# Mutating a nanobody against a DUF4143 protein

The target was a DUF4143 domain-containing protein from Prevotellaceae, possibly a single domain of it.

Target sequence: MGKPRQNTWYGLAFERICMLHIPQIKKRLGIEQIYTEYYSWRSKCSTPAAQIDLLIERADHLINLCEIKYSQSPYTITKEEELHIRTRMADFVEETGVRHGILPTLITTFGIRPNAHSAIAQVQLTMDDLFDDMG

Starting nanobody, numbered sequentially: DVQLQESGGGSVQAGGSLTLSCTASGLISSINSMGWYRQAPGKERELIATIYYNGAAYYKDSVQGRFIITRDNTGDNTKSTVTLQMNRLKPEDTAVYYCNTFDVRTLTNTWGQGTRVTVSS

Nothing was measured experimentally; all structures and binding effects are computational predictions.

Design 1. N32V, Y53F and R105N were made in the starting nanobody, the first parent. Asn32 had grazed target Ile102, Tyr53 had hydrogen-bonded to the target backbone at Arg99 and His100, and Arg105 had formed a salt bridge with target Glu94. When we introduced them, we saw far looser predicted binding. No reliable pose emerged. Lost polar contacts may have been responsible, but no mutation could be singled out.

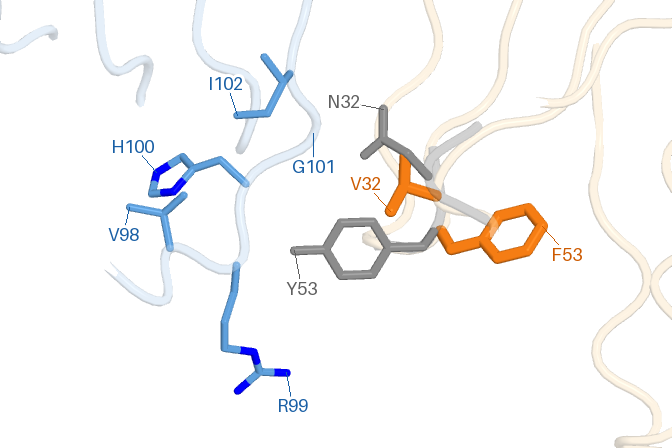
Y53F and N32V overlaid on the parent's pose near target Arg99, His100 and Ile102, with old side chains gray, new ones orange and target residues blue. These views use one predicted model apiece and draw its polar contacts as dashes; the description keeps to bonds found in a majority of the models.

Design 2. Y52F removed the hydroxyl from a CDR2 tyrosine that had rested against target Leu62 and Gly101 and hydrogen-bonded to Gln122. The variant was predicted to associate far more readily, and became the parent. Phe52 gave up the hydrogen bond but extended its packing to target Ile102 and Leu103. This greasy patch of strands probably suited a wholly nonpolar ring.

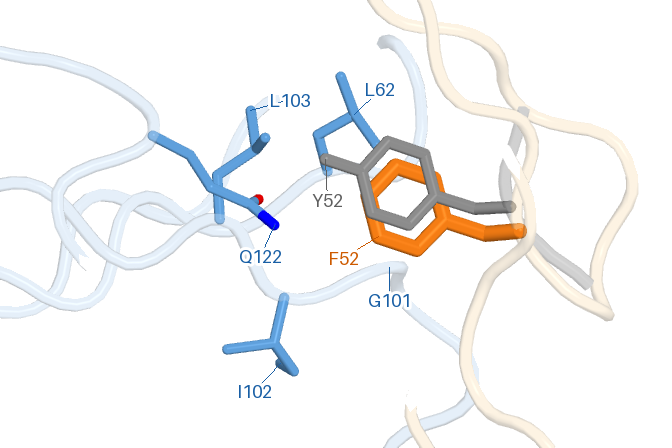
Y52F among target Leu62, Gly101, Ile102, Leu103 and Gln122.

Design 3. F52Y restored the hydroxyl, alongside Y53W and L107R. In this parent, Tyr53 had hydrogen-bonded to the backbone of target Val98, and Leu107 had leaned on target Arg86. With all three in place, predicted binding stayed about level, and the parent was kept. Tyr52 lost target Leu103, Trp53 lay against Arg99, and Arg107 reached Thr87 and Ala90 and paired with Asp91. These gains may have offset the hydroxyl's cost.

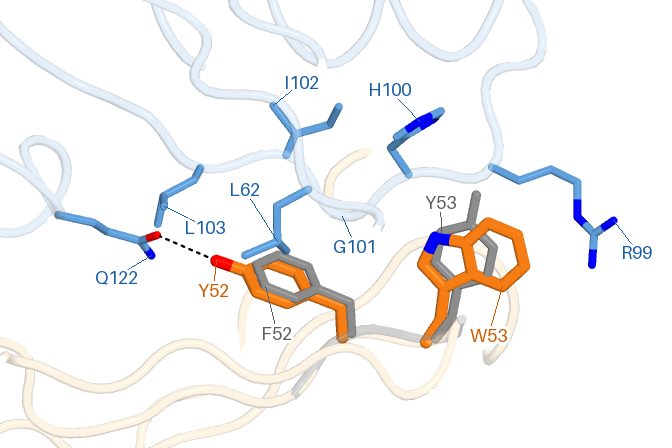
F52Y and Y53W near target Leu62, Arg99 and Leu103.

Design 4. V104L and N109D altered CDR3, where Val104 had touched target Ala90 and Asn109 had only brushed target Arg86. Introducing them gave tighter predicted binding and a new parent. Leu104 still met Ala90, while Asp109 formed a salt bridge with Arg86, despite the like charge of nearby target Glu82. Binder Asn32 also gained a hydrogen bond to the target's Ile102 backbone, and binder Leu107 reached target Leu83. Charge pairing or a snugger fit along the helix could have helped.

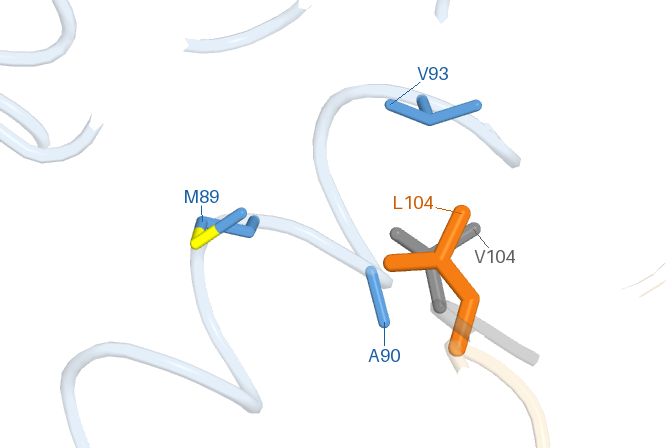
V104L beside target Met89, Ala90 and Val93.

Design 5. Y58F and F102Y changed two rings: Tyr58 had covered target Leu103 and Val123, and Phe102 had covered target Arg86 and Met89. This variant was predicted to associate less readily than the parent. Both rings kept their partners, although binder Leu107 left target Leu83. A hydroxyl may have been awkward beside Met89, but the contacts offered no clear explanation.

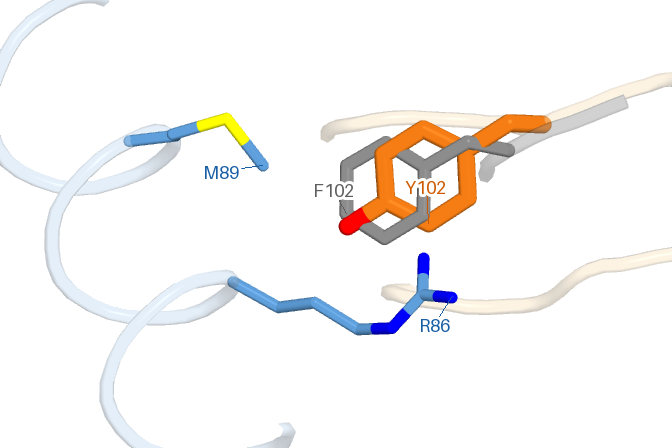
F102Y against target Arg86 and Met89.

Design 6. S29F and Y53V replaced residues with no persistent target contact in this parent, while D109S removed the charge paired with target Arg86. With these in place, computed binding held roughly steady, and the parent stayed. Phe29 and Val53 found no lasting partners, and binder Asn32 lost its backbone hydrogen bond. Ser109 hydrogen-bonded to Arg86 without placing a charge near target Glu82, suggesting that the salt bridge was dispensable.

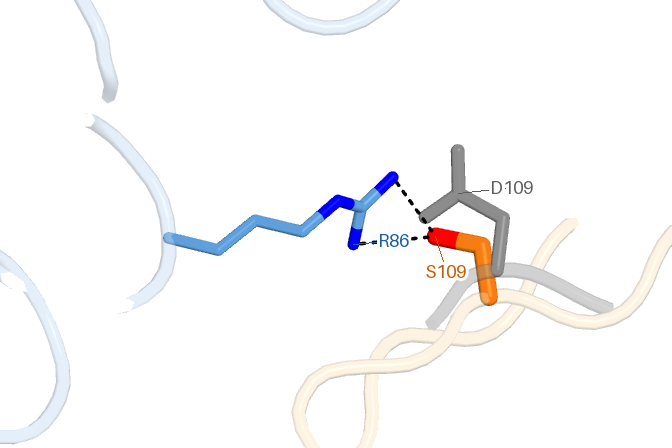
D109S beside target Arg86.

Design 7. S29F and Y53V were combined with N32T, which replaced the CDR1 asparagine bonded to the target's Ile102 backbone. When we introduced this set, predicted binding was far looser. Phe29 met target Leu62, Thr32 met Gln122, and Val53 skimmed Gln122. Meanwhile, binder Tyr37, Leu104 and Leu107 lost their packing on target Ala119, Ala90 and Leu83, respectively. The nanobody seemed to have shifted, trading established contacts for poorer ones.

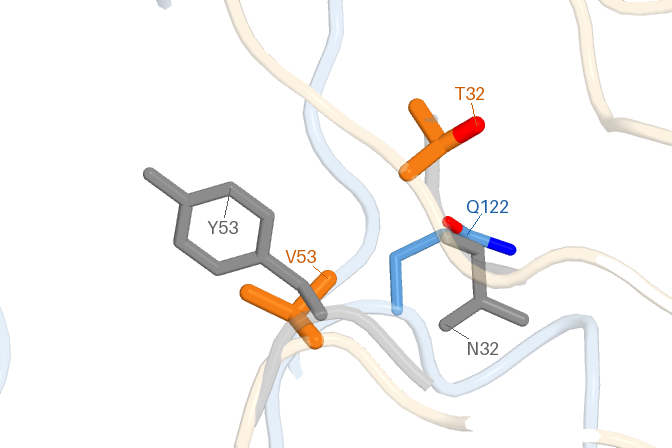
N32T and Y53V near target Gln122, with the parent overlaid on the new pose.

Design 8. S29F was made alone, enlarging a CDR1 serine that had no stable target partner. The variant was predicted to associate far less readily. Phe29 had no stable partner either, yet binder Asn32 lost its bond to target Ile102, and framework Tyr37 lost its hydrogen bond and packing with target Ala119. The bulky ring may have acted indirectly through the loop's shape, though Design 6 had accommodated it alongside other mutations.

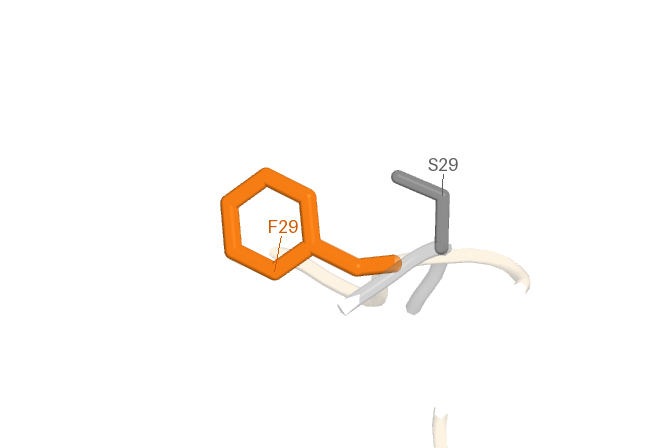
S29F, with no target residue close enough to be drawn.

Design 9. L107E and D109Q replaced the leucine lying along target Leu83, Arg86 and Thr87 and the aspartate paired with Arg86. With both in place, predicted binding fell. Glu107 made hydrogen bonds to Arg86 and Thr87 but left Leu83, and Gln109 made only glancing contacts. Binder Leu104 gained target Val93, while binder Asn32 lost its backbone bond. The new contacts apparently did not repay the lost nonpolar packing and firm hold on Arg86.

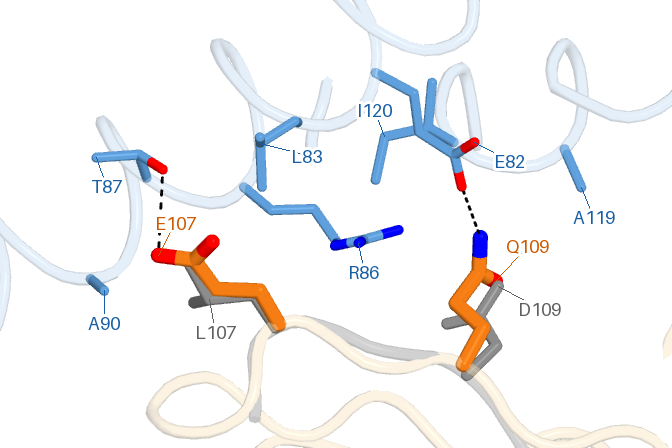
L107E and D109Q near target Glu82, Leu83, Arg86 and Thr87.

Design 10. N32T, Y53V and D109S replaced the asparagine bonded to target Ile102, a tyrosine without steady contacts, and the aspartate paired with target Arg86. Introducing them gave tighter predicted binding, and this design became the parent. Thr32 and Val53 made no lasting contacts, and binder Leu104 left target Ala90. Ser109 hydrogen-bonded to Arg86, as now did the backbone of binder Thr108. Holding Arg86 without a charge near target Glu82 may have helped, although no mutation was tested alone.

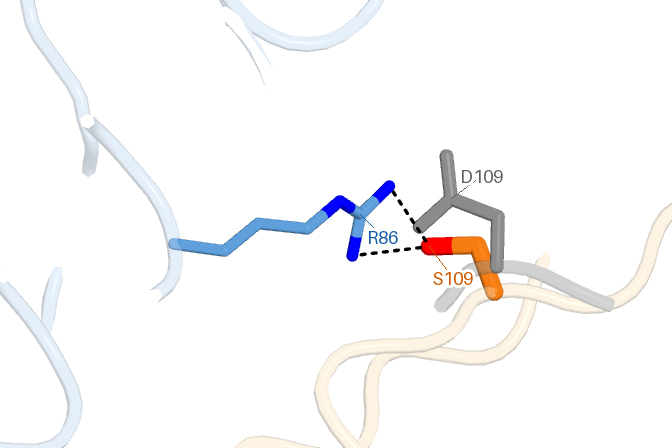
D109S next to target Arg86.

Design 11. T50E, F52H and S109N were made together. Thr50 had grazed target Leu103, Phe52 had covered the patch around target Leu62 and Leu103, and Ser109 had bonded to target Arg86. The variant was predicted to associate far less readily and could not be placed with confidence. A charge and a polar ring were plausibly poor matches for that nonpolar surface.

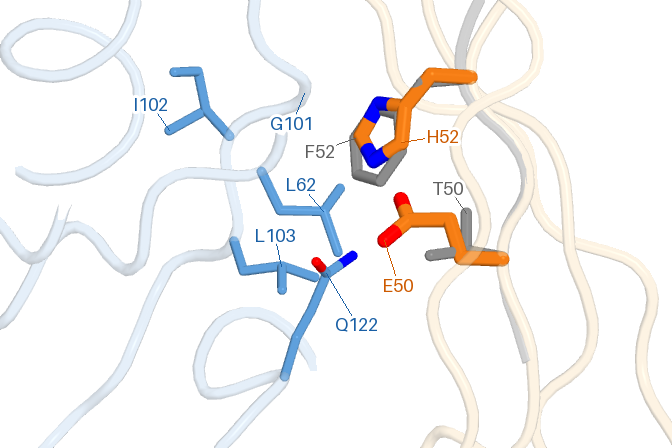
F52H and T50E overlaid on the parent's pose near target Leu62, Leu103 and Gln122.

Design 12. F52L alone exchanged the ring touching target Leu62, Gly101, Ile102 and Leu103 for a branched aliphatic chain. With it in place, predicted binding fell sharply, and no dependable pose remained. Hydrophobicity was apparently not enough. Glycine leaves the target backbone exposed, and a broad, flat ring probably covered it better than leucine could.

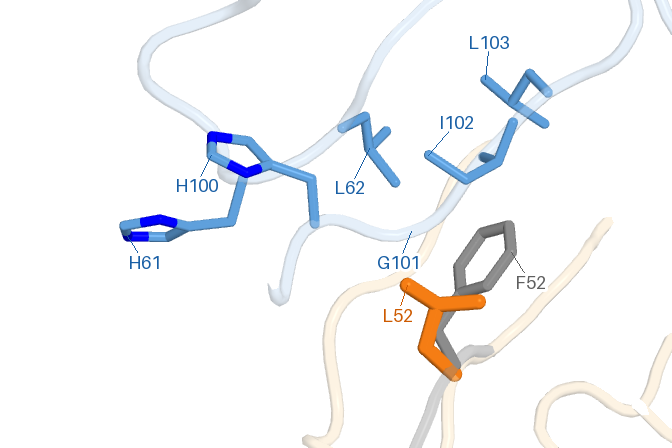
F52L overlaid on the parent's pose near target Leu62, Gly101, Ile102 and Leu103.

Design 13. F52Q, Y58R and L107E replaced the ring over target Gly101, the ring against target Leu103 and Val123, and the leucine against target Leu83 and Arg86. When we introduced them, predicted binding was far looser. The model settled on no convincing arrangement, plausibly because polar or charged groups now faced nonpolar surfaces on both the strands and the helix.

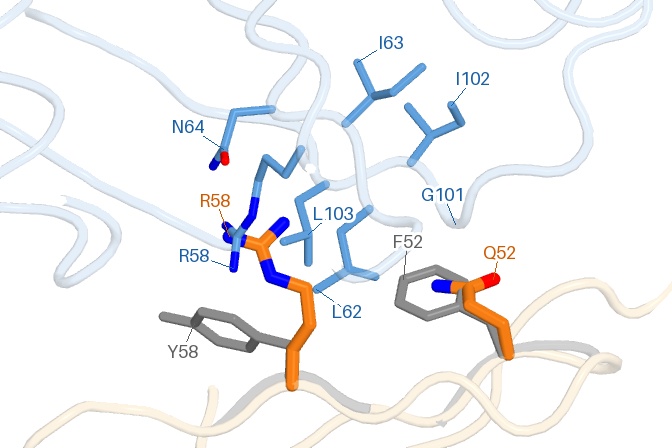
F52Q and Y58R overlaid on the parent's pose near target Leu62, Gly101 and Leu103.

Design 14. F52W enlarged the ring on the target's Leu62 and Leu103 patch, and L107A shortened the side chain against target Leu83 and Arg86. The variant was predicted to associate far less readily. Trp52 missed Leu103, and Ala107 lost Leu83, though it still touched Arg86 and bonded to it through its backbone. Binder Thr108 and Ser109 released Arg86, and binder Phe102 left target Ile120. An oversized ring, an undersized alanine or both may have unseated the nanobody.

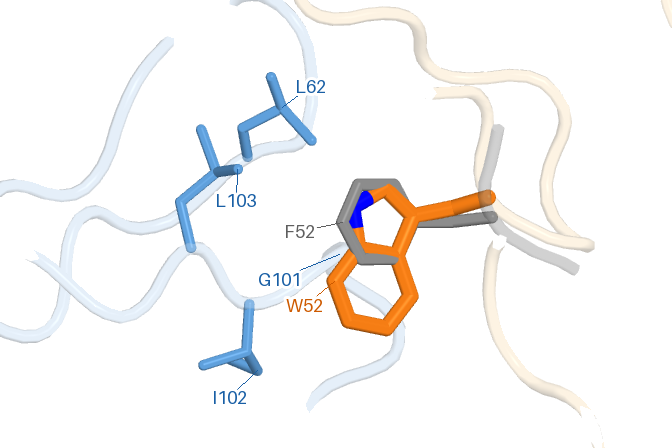
F52W against target Leu62, Gly101, Ile102 and Leu103.

Design 15. F52L, at the ring over target Gly101, was paired with L104V, which shortened a leucine now resting on target Met89. With both in place, computed binding dropped steeply, leaving no trustworthy pose. F52L had done the same alone, so little could be learned about Val104.

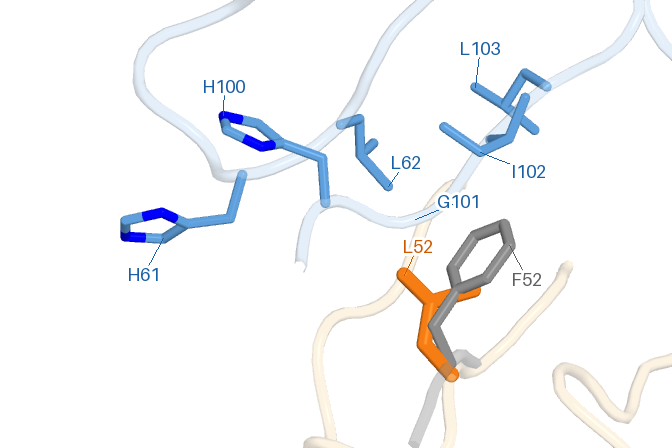
F52L overlaid on the parent's pose beside target Leu62, Gly101 and Leu103.

Design 16. T50M lengthened the residue that had brushed target Leu103, while F52L removed the neighboring ring from that patch. Introducing the pair gave far looser predicted binding. The pose was again uncertain, so extra nonpolar bulk nearby apparently could not substitute for the ring.

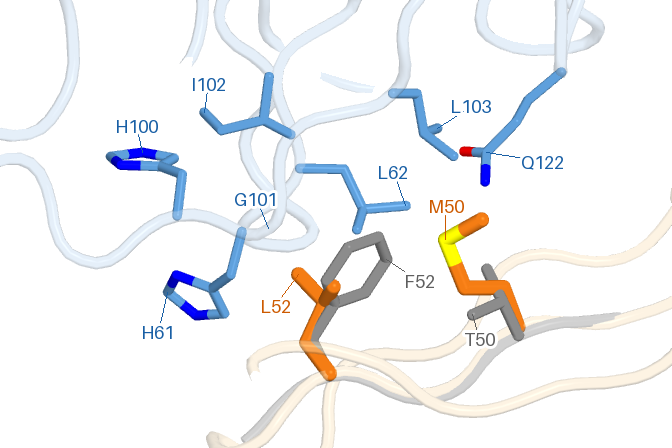
F52L and T50M overlaid on the parent's pose near target Leu62, Leu103 and Gln122.

Design 17. F52L, on the same patch, was joined by T108S, at a residue whose backbone had hydrogen-bonded to target Arg86. The variant was predicted to associate far less readily and had no reliable pose. Serine could in principle make the same backbone bond, so the missing ring was the likelier cause.

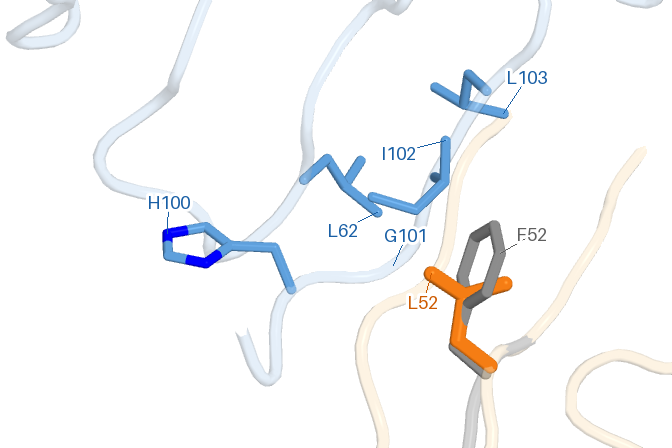
F52L overlaid on the parent's pose by target Leu62, Gly101, Ile102 and Leu103.

The best overall was Design 10, carrying N32T, Y52F, Y53V, V104L and N109S relative to the start. Its interface was modelled with confidence, and its predicted binding was far stronger than the starting nanobody's.

Final sequence: DVQLQESGGGSVQAGGSLTLSCTASGLISSITSMGWYRQAPGKERELIATIFVNGAAYYKDSVQGRFIITRDNTGDNTKSTVTLQMNRLKPEDTAVYYCNTFDLRTLTSTWGQGTRVTVSS

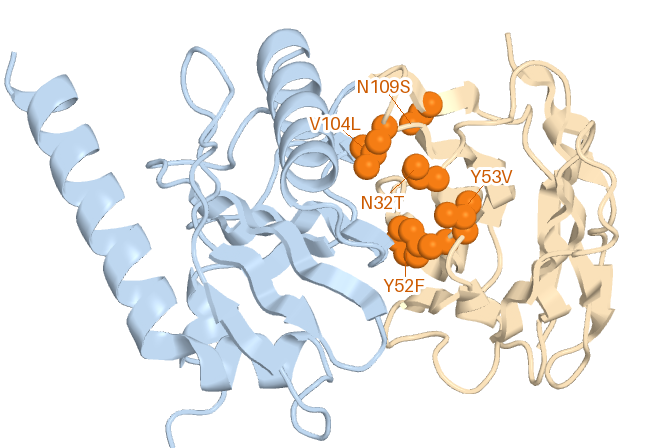
The final complex, with the target pale blue, the nanobody pale orange and the side chains that differ from the start as orange spheres.

Above all, the predictions favored phenylalanine at binder position 52, over target Leu62, Gly101, Ile102 and Leu103. Tyrosine was poorer in a direct comparison, leucine was not tolerated, and histidine, glutamine and tryptophan appeared only in combinations that fared much worse. Nearby, binder Tyr58 covered target Leu103 and Val123, and binder Asn54 bonded to the target backbone at His61 and Arg99.

Along the target helix bearing Leu83, Arg86 and Met89, the favored CDR3 offered nonpolar Phe102, Leu104 and Leu107, with the Thr108 backbone and a small, neutral Ser109 holding Arg86. Framework Tyr37, Glu44, Leu47 and Trp111 completed the interface around target Pro114, Ala119 and Gln122. The predictions argued against polar or charged replacements over the nonpolar strands, against giving up the contact with target Leu83, and against a bulky ring at binder position 29, even though the original serine made no steady contact.